A lysine on one of the target's helices marks this binding site, with a glutamate a turn away and loops and strands alongside. The target is a DUF370 domain-containing protein from a Bacillota bacterium, and the binder is a nanobody. Nothing here is measured in a lab: the structures are predicted, and each effect is judged from those predictions.

Target sequence: MFLHLGGCVVVPLEEVVTIVQIGREASSPDTAAFLKAAEKEGLVMNIAPDQASSATVTTKGVYLSSISAATLSKRARDLAPLRGGPLGATGS

Starting nanobody: QVQLVESGGGLVQAGGSLRLSCAASGRTSSINYMGWFRQAPGKEREFVAAIRLSGGSTYYADSVKGRFTISRDNAKNTVYLQMNSLKPEDTAVYYCAADDSTIFGGGYDELYDYWGQGTQVTVSS

The two are predicted to dock like this:
């Protein structure tokens, strides 16, 4: 199963660790510091250089997408039966 | 290296307005975010506002929303903070800050690498 991040970019859902909101308030200083460190190590692929709204953290790297973290999380949850559970586990 | 120079501070009456400027020089092509922090005597430095230099997205602390406006002049590598409806509690040293990351660091001053010297804003009661 693949999570579509926009454009022609997909990632294997099994590689997704977390999806975080960016381009607004960062979720925490530790999360922001992690993402900045990954960028300095060349592990960040910026799919939407002027419009990044979310970061998808995977075991292979970080993808910046113009698609919101909320939308990508919903897409991942809609795929989750093949992974054995929903990301974010909200039950709504 | 990036240098940031603030200007526009001063003394203003409560209810008045003031416009701060921050000019960036040096390796400015790598700068993605610029913003403002402030520090009142005896308080921790706090986030005020930030702008993404590409695309123009803006971010504000709740305490200044609706009163302050951040804007940019891309041709001059300059950002502005228009401060309206000023209150005595806005009295502080205002610092310009910049970040070369494409990832917004939020209102956390430890995540900004470049800082100006600060400009004093005093709002008389």
């Amino acid at each position: 199963m693949f999570l579509h991040l926009g454009g022609c970019v997909v990632v294997p859902l099994e590689e997704v660790v977390t999806i975080v909101q960016i381009g607004r308030e960062a979720s925490s200083p530790d999360t922001a510091a992690f993402l900045k460190a990954a960028e300095k190590e060349g592990l960040v692929m910026n799919i939407a250089p002027d419009q990044a709204s979310s970061a998808t953290v995977t075991t292979k790297g970080v993808y910046l997408s113009s698609i919101s973290a909320a939308t990508l999380s919903k897409r991942a949850r809609d795929l989750a039966p093949l992974r054995g559970g929903p990301l974010g586990a909200t039950g709504s | 290296q990036v240098q940031l120079v603030e200007s526009g501070g001063g003394l203003v009456q409560a209810g008045g307005s003031l416009r701060l400027s921050c000019a960036a020089s040096g390796r400015t092509s790598s700068i993605n975010y610029m913003g403002w922090f402030r520090q009142a005597p005896g308080k921790e430095r706090e986030f005020v506002a930030a702008i993404r230099l590409s695309g123009g997205s803006t971010y504000y602390a709740d305490s200044v929303k609706g009163r302050f406006t951040i804007s940019r002049d891309n041709a001059k590598n300059t950002v502005y903070l228009q401060m309206n409806s000023l209150k005595p509690e806005d009295t502080a040293v205002y610092y310009c800050a910049a970040d070369d990351s494409t990832i917004f660091g939020g209102g956390y001053d430890e995540l900004y690498d470049y800082w100006g010297q600060g400009t004093q804003v005093t709002v008389s009661s």

Numbering runs sequentially along each chain, without an antibody scheme. At the start, the nanobody's CDR3 loop lies against the target helix carrying Leu35, Lys36 and Glu39, while CDR2 meets target loops at Arg24 and Asp50. Every change below is in CDR3, and each variant is compared with its parent, the best design so far.

## Positions 102 and 104

What does T102I+F104P do to the starting design? The pair is expected to help, and this variant becomes the parent. Thr102 makes two hydrogen bonds to the target's Glu39. Ile102 keeps the one from its backbone and packs against Asn46 and Leu64 on the target's strands, while Pro104 takes over the phenylalanine's contact with target Gly23. In CDR2, Ser57 and Tyr59 gain hydrogen bonds to the target's Gln51. Added nonpolar packing and a stiffer loop may both contribute, but their shares cannot be separated.

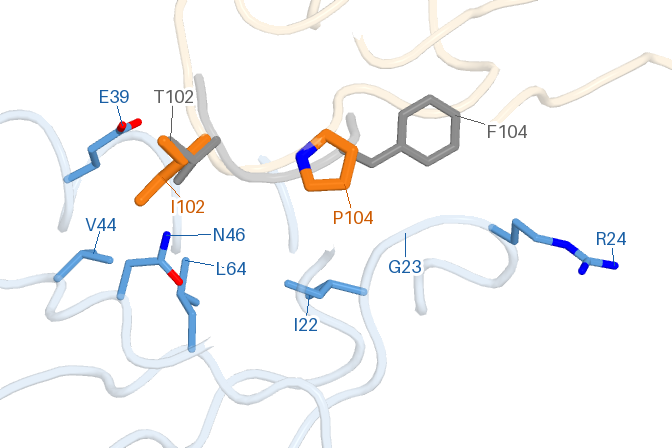
T102I+F104P near the target's Gly23, Glu39, Asn46 and Leu64, with old side chains gray, new ones orange and target residues blue. The close-ups each come from a single predicted structure, whose polar contacts are dashed; some don't hold up in repeat predictions, and the text doesn't count them.

## Positions 103 and 108

How does I103V+Y108F compare? It is expected to hurt. Ile103 touches the target's Leu35, Lys36 and Leu64, and its backbone hydrogen-bonds to Lys36. The shorter valine loses both Leu64 and that bond. Phe108 rests against target Ser28 and Pro29 just as tyrosine does. The visible losses point to position 103, though neither change is tested alone.

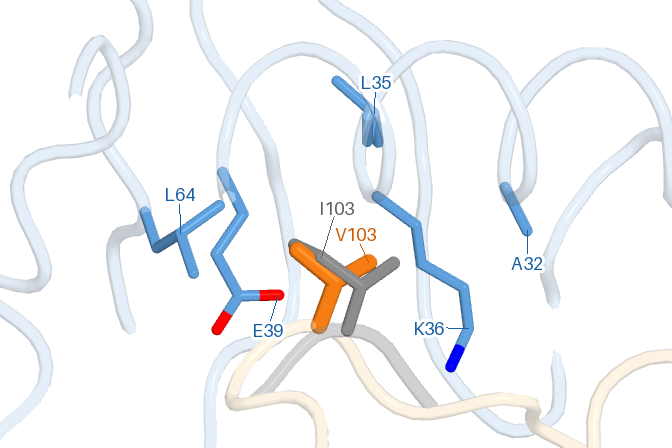
I103V beside the target's Leu35, Lys36 and Leu64.

## Alanine at 104

What follows from P104A? This change is expected to hurt. Proline sits against the target's Gly23, whereas alanine only grazes Gly23 and Ala32. Ile103 picks up target Ala32, but the binder's Arg52 loses a hydrogen bond to the target backbone at Asp50, and Tyr108 leaves Ser28. Proline's ring probably both fills space and holds the loop in shape.

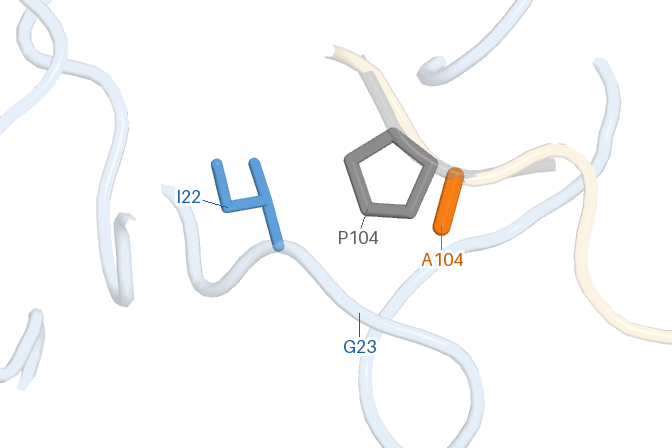
P104A next to the target's Ile22 and Gly23.

## Leucine at 108

Can leucine stand in for tyrosine, as in Y108L? The swap is expected to hurt. Leu108 keeps the target's Pro29 but misses Ser28. Contacts with target Lys36 also shift: Ile103 lets go, while the binder's Leu111 gains a backbone hydrogen bond and Asp113 a salt bridge. A flat aromatic ring seems to cover this patch better than a branched chain.

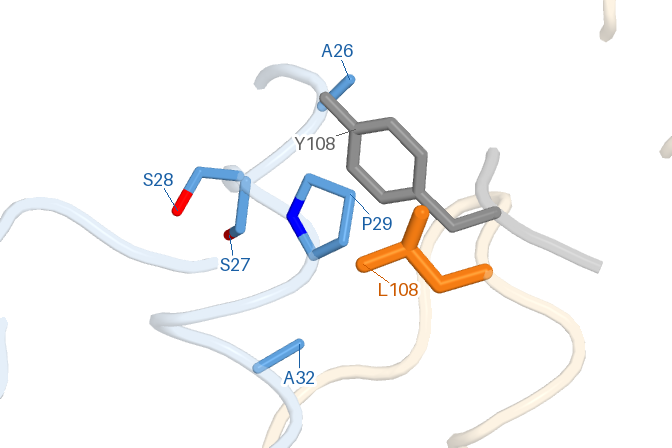
Y108L beside the target's Ser28 and Pro29.

## Valine at 108

And what about Y108V? Valine is expected to hurt as well. Of the tyrosine's two target partners, it keeps Pro29 and loses Ser28, and the backbone hydrogen bond to target Lys36 passes from Ile103 to Leu111. Being nonpolar is apparently not enough here.

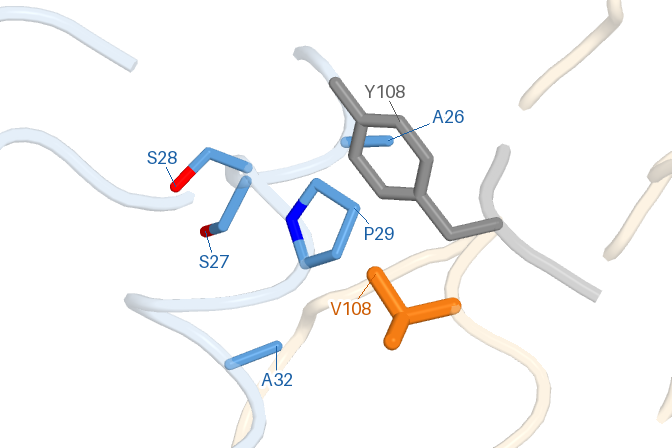
Y108V with target residues Ala26 through Pro29 and Ala32.

## Asparagine at 101

What happens when S101N exchanges one polar side chain for another? It is expected to hurt badly. Ser101 nestles against the target's Lys36 and hydrogen-bonds to both Lys36 and Glu39. With asparagine, the prediction finds no reliable placement for the binder, so new contacts cannot be read. The larger amide may not fit where a small hydroxyl does.

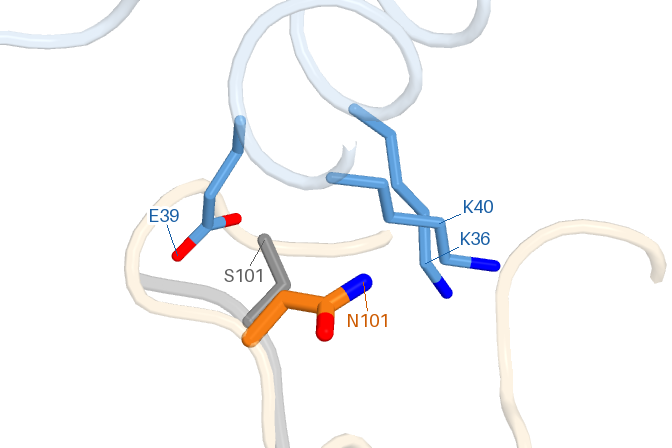
S101N near the target's Lys36, Glu39 and Lys40.

## Leucine at 103

Does I103L, which only moves a branch, make a difference? It is expected to hurt a great deal. Leu103 still reaches the target's Leu35 and Leu64 but loses its packing and backbone hydrogen bond with Lys36. The binder's Leu111 trades packing on that lysine for a backbone bond. Since the two isomers are equal in size, shape is the likely issue.

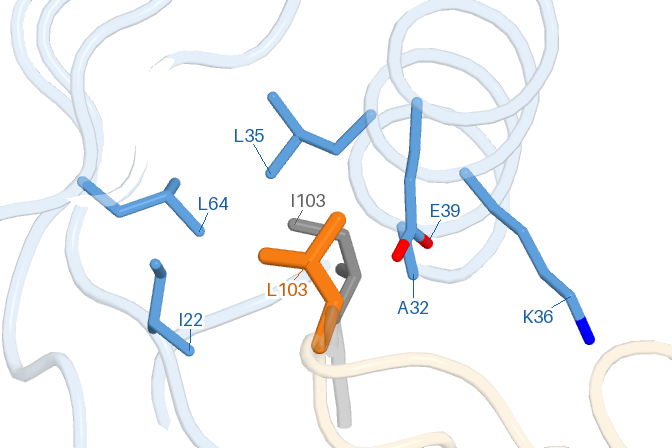
I103L among the target's Leu35, Lys36 and Leu64.

## Phenylalanine at 110

What does the ring introduced by E110F bring? It is expected to make little difference, so the parent stays. Glu110 only brushes the target's Pro29, and Phe110 packs against it, but the binder's Tyr108 loses Ser28. The gain and loss may cancel.

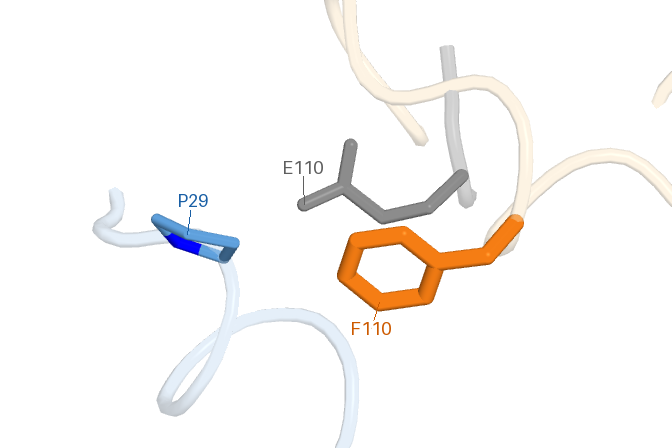
E110F beside the target's Pro29.

## Aspartate at 108

How is the charge of Y108D received? It is expected to hurt severely. Asp108 touches the target's Pro29 but not Ser28. Elsewhere, the binder's Tyr59 gains target Gly23 and its Lys65 forms a salt bridge with target Glu25, without making up the difference. A short, charged group is probably a poor cover for proline's nonpolar ring.

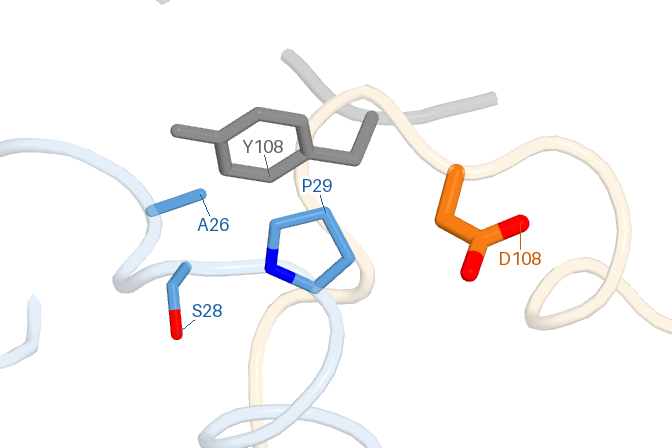
Y108D near the target's Ala26, Ser28 and Pro29.

## Arginine at 100

What comes of reversing a charge with D100R? The expected effect is about neutral, and the change is not kept. Neither aspartate nor arginine holds a steady contact with the target, which may be why the sign of the charge matters so little.

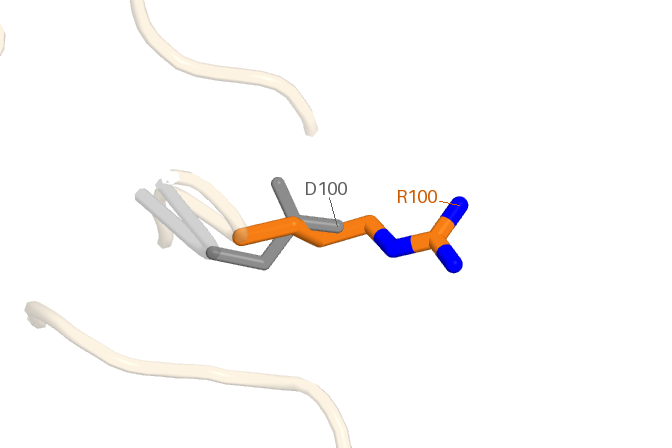
D100R, with no target residue close enough to draw.

## Positions 101 and 105

How does S101R+G105A fare? Together the changes are expected to hurt greatly. In the parent, Ser101 bonds to the target's Lys36 and Glu39, while Gly105 only skims Lys36. The variant has no dependable predicted arrangement on the target. Arginine would put bulk and positive charge beside a lysine, but this pair alone cannot show which change is responsible.

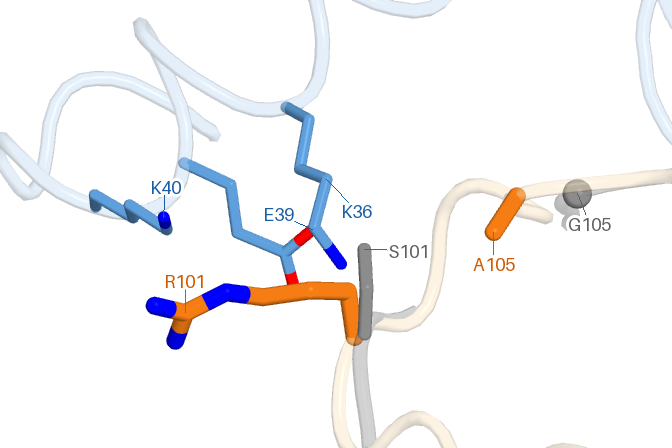
S101R+G105A near the target's Lys36, Glu39 and Lys40.

## Alanine at 105

What does G105A do by itself? It is expected to help, and it joins the parent. This points to Arg101 as the trouble in the previous pair. Ala105 has no steady target contact, but Tyr108 gains a hydrogen bond to the backbone of target Ala26, and the backbone bond to Lys36 moves from Ile103 to Leu111. The benefit looks indirect, perhaps because alanine restricts a loop that glycine leaves flexible.

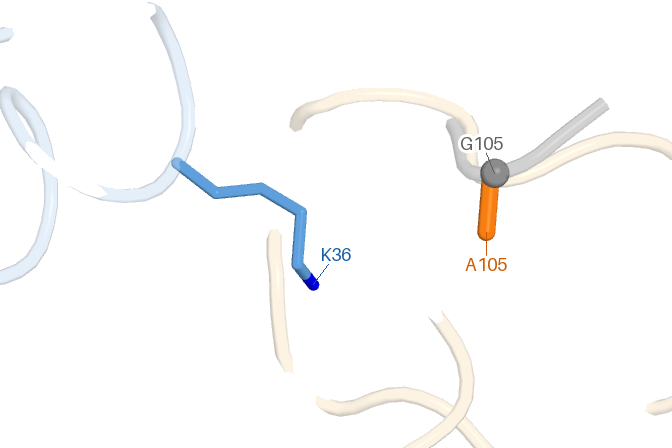
G105A with the target's Lys36.

## Serine at 108

Can Y108S, which retains a hydroxyl, do the tyrosine's job? It is expected to hurt sharply. In this parent, Tyr108 lies against the target's Glu25, Ser28 and Pro29 and bonds to the Ala26 backbone. Serine barely reaches Pro29, and Leu111's added contact with target Ala32 does not compensate. The ring likely supplies both the packing surface and the reach.

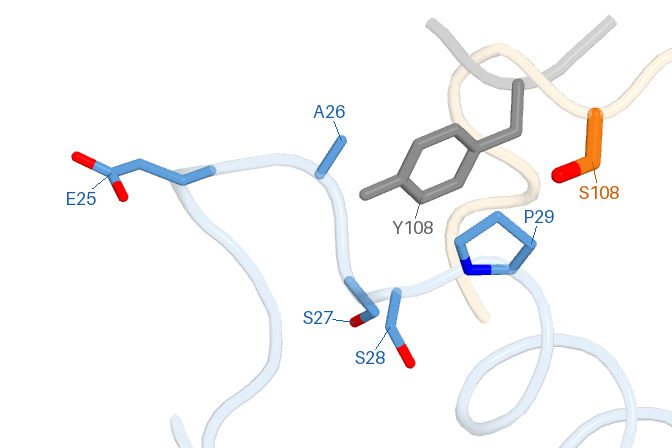
Y108S beside target residues Glu25 through Pro29.

## Leucine at 100

What is the effect of D100L? Leucine is expected to help, and this variant is the new parent. Asp100 is in faint contact with the target's Glu39, and Leu100 has no steady partner. The backbone bond to target Lys36 returns from Leu111 to Ile103, and Leu111 gains Ala32. Removing an acid near Glu39 is an incomplete explanation, since arginine does that too without benefit in the earlier parent. The contacts leave the cause unclear.

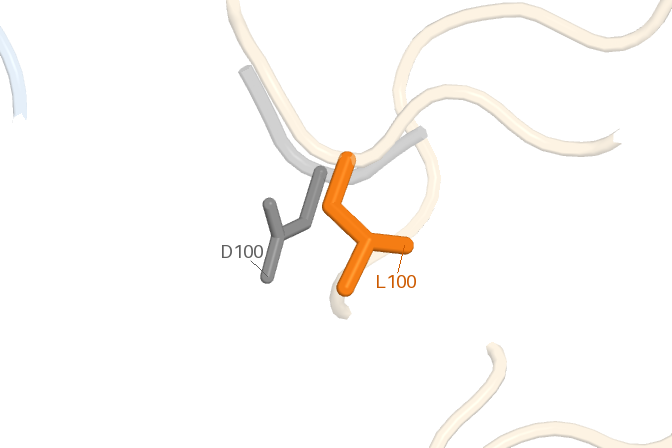
D100L, with no target residue near enough to be shown.

## Positions 99 and 105

Where does D99Y+A105Q lead? The combination is expected to hurt considerably. Tyr99 packs against the target's Lys36 in place of aspartate's salt bridge, although the binder's Asp113 forms one instead. Position 105 goes from grazing Lys36 to grazing target Gly23 and Arg24. Ile103 loses its backbone bond to the lysine as Leu111 gains one, and CDR2's Arg52 and Ser57 lose target Gln51. Either change could be behind this rearrangement.

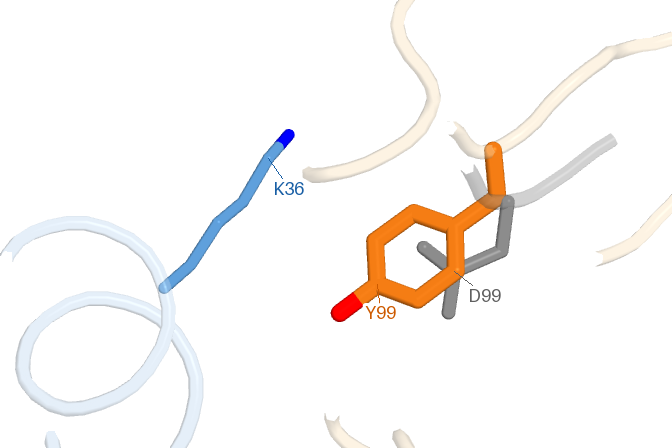
D99Y beside the target's Lys36.

## Arginine at 103

What does the long side chain of I103R do? It is expected to hurt heavily. Isoleucine fits against the target's Leu35, Lys36 and Leu64, whereas the arginine variant cannot be placed with confidence. A positive charge probably sits poorly among two leucines and a lysine.

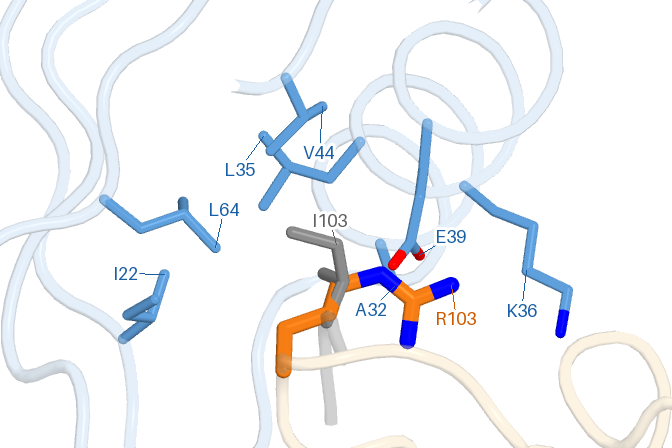
I103R among the target's Leu35, Lys36, Glu39 and Leu64.

## The resulting design

The best design carries D100L+T102I+F104P+G105A. It is predicted to be far better than the start, with a confidently modelled interface.

Final nanobody: QVQLVESGGGLVQAGGSLRLSCAASGRTSSINYMGWFRQAPGKEREFVAAIRLSGGSTYYADSVKGRFTISRDNAKNTVYLQMNSLKPEDTAVYYCAADLSIIPAGGYDELYDYWGQGTQVTVSS

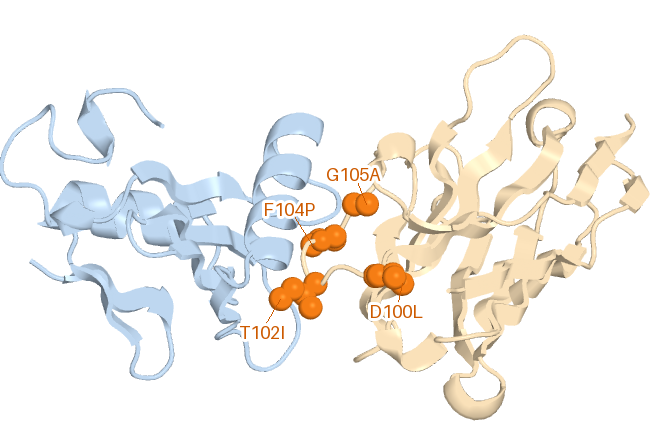
The final complex, with the target pale blue, the binder pale orange and side chains that differ from the start as orange spheres.

The predictions favor a binder that surrounds the target's Lys36. Asp99 supplies a salt bridge, a small Ser101 packs against the lysine and bonds to Glu39, and Leu111 covers Ala32, Ala33 and Lys36. Position 103 appears to need isoleucine's particular shape to meet Leu35, Lys36 and Leu64 together. Beside it, Ile102 reaches Asn46 and Leu64, and Pro104 rests on Gly23.

At the target's Ser28 and Pro29, the predictions favor the broad ring of Tyr108, which also bonds to the Ala26 backbone. Ala105 and Leu100 seem to help indirectly. Outside CDR3, the binder's Phe47, Arg52, Ser57 and Tyr59 meet the target's Arg24, Asp50 and Gln51, though none of the four is varied here.

The predictions argue against larger side chains at 101, leucine or arginine at 103, alanine in place of Pro104, and aliphatic, small polar or acidic replacements for Tyr108.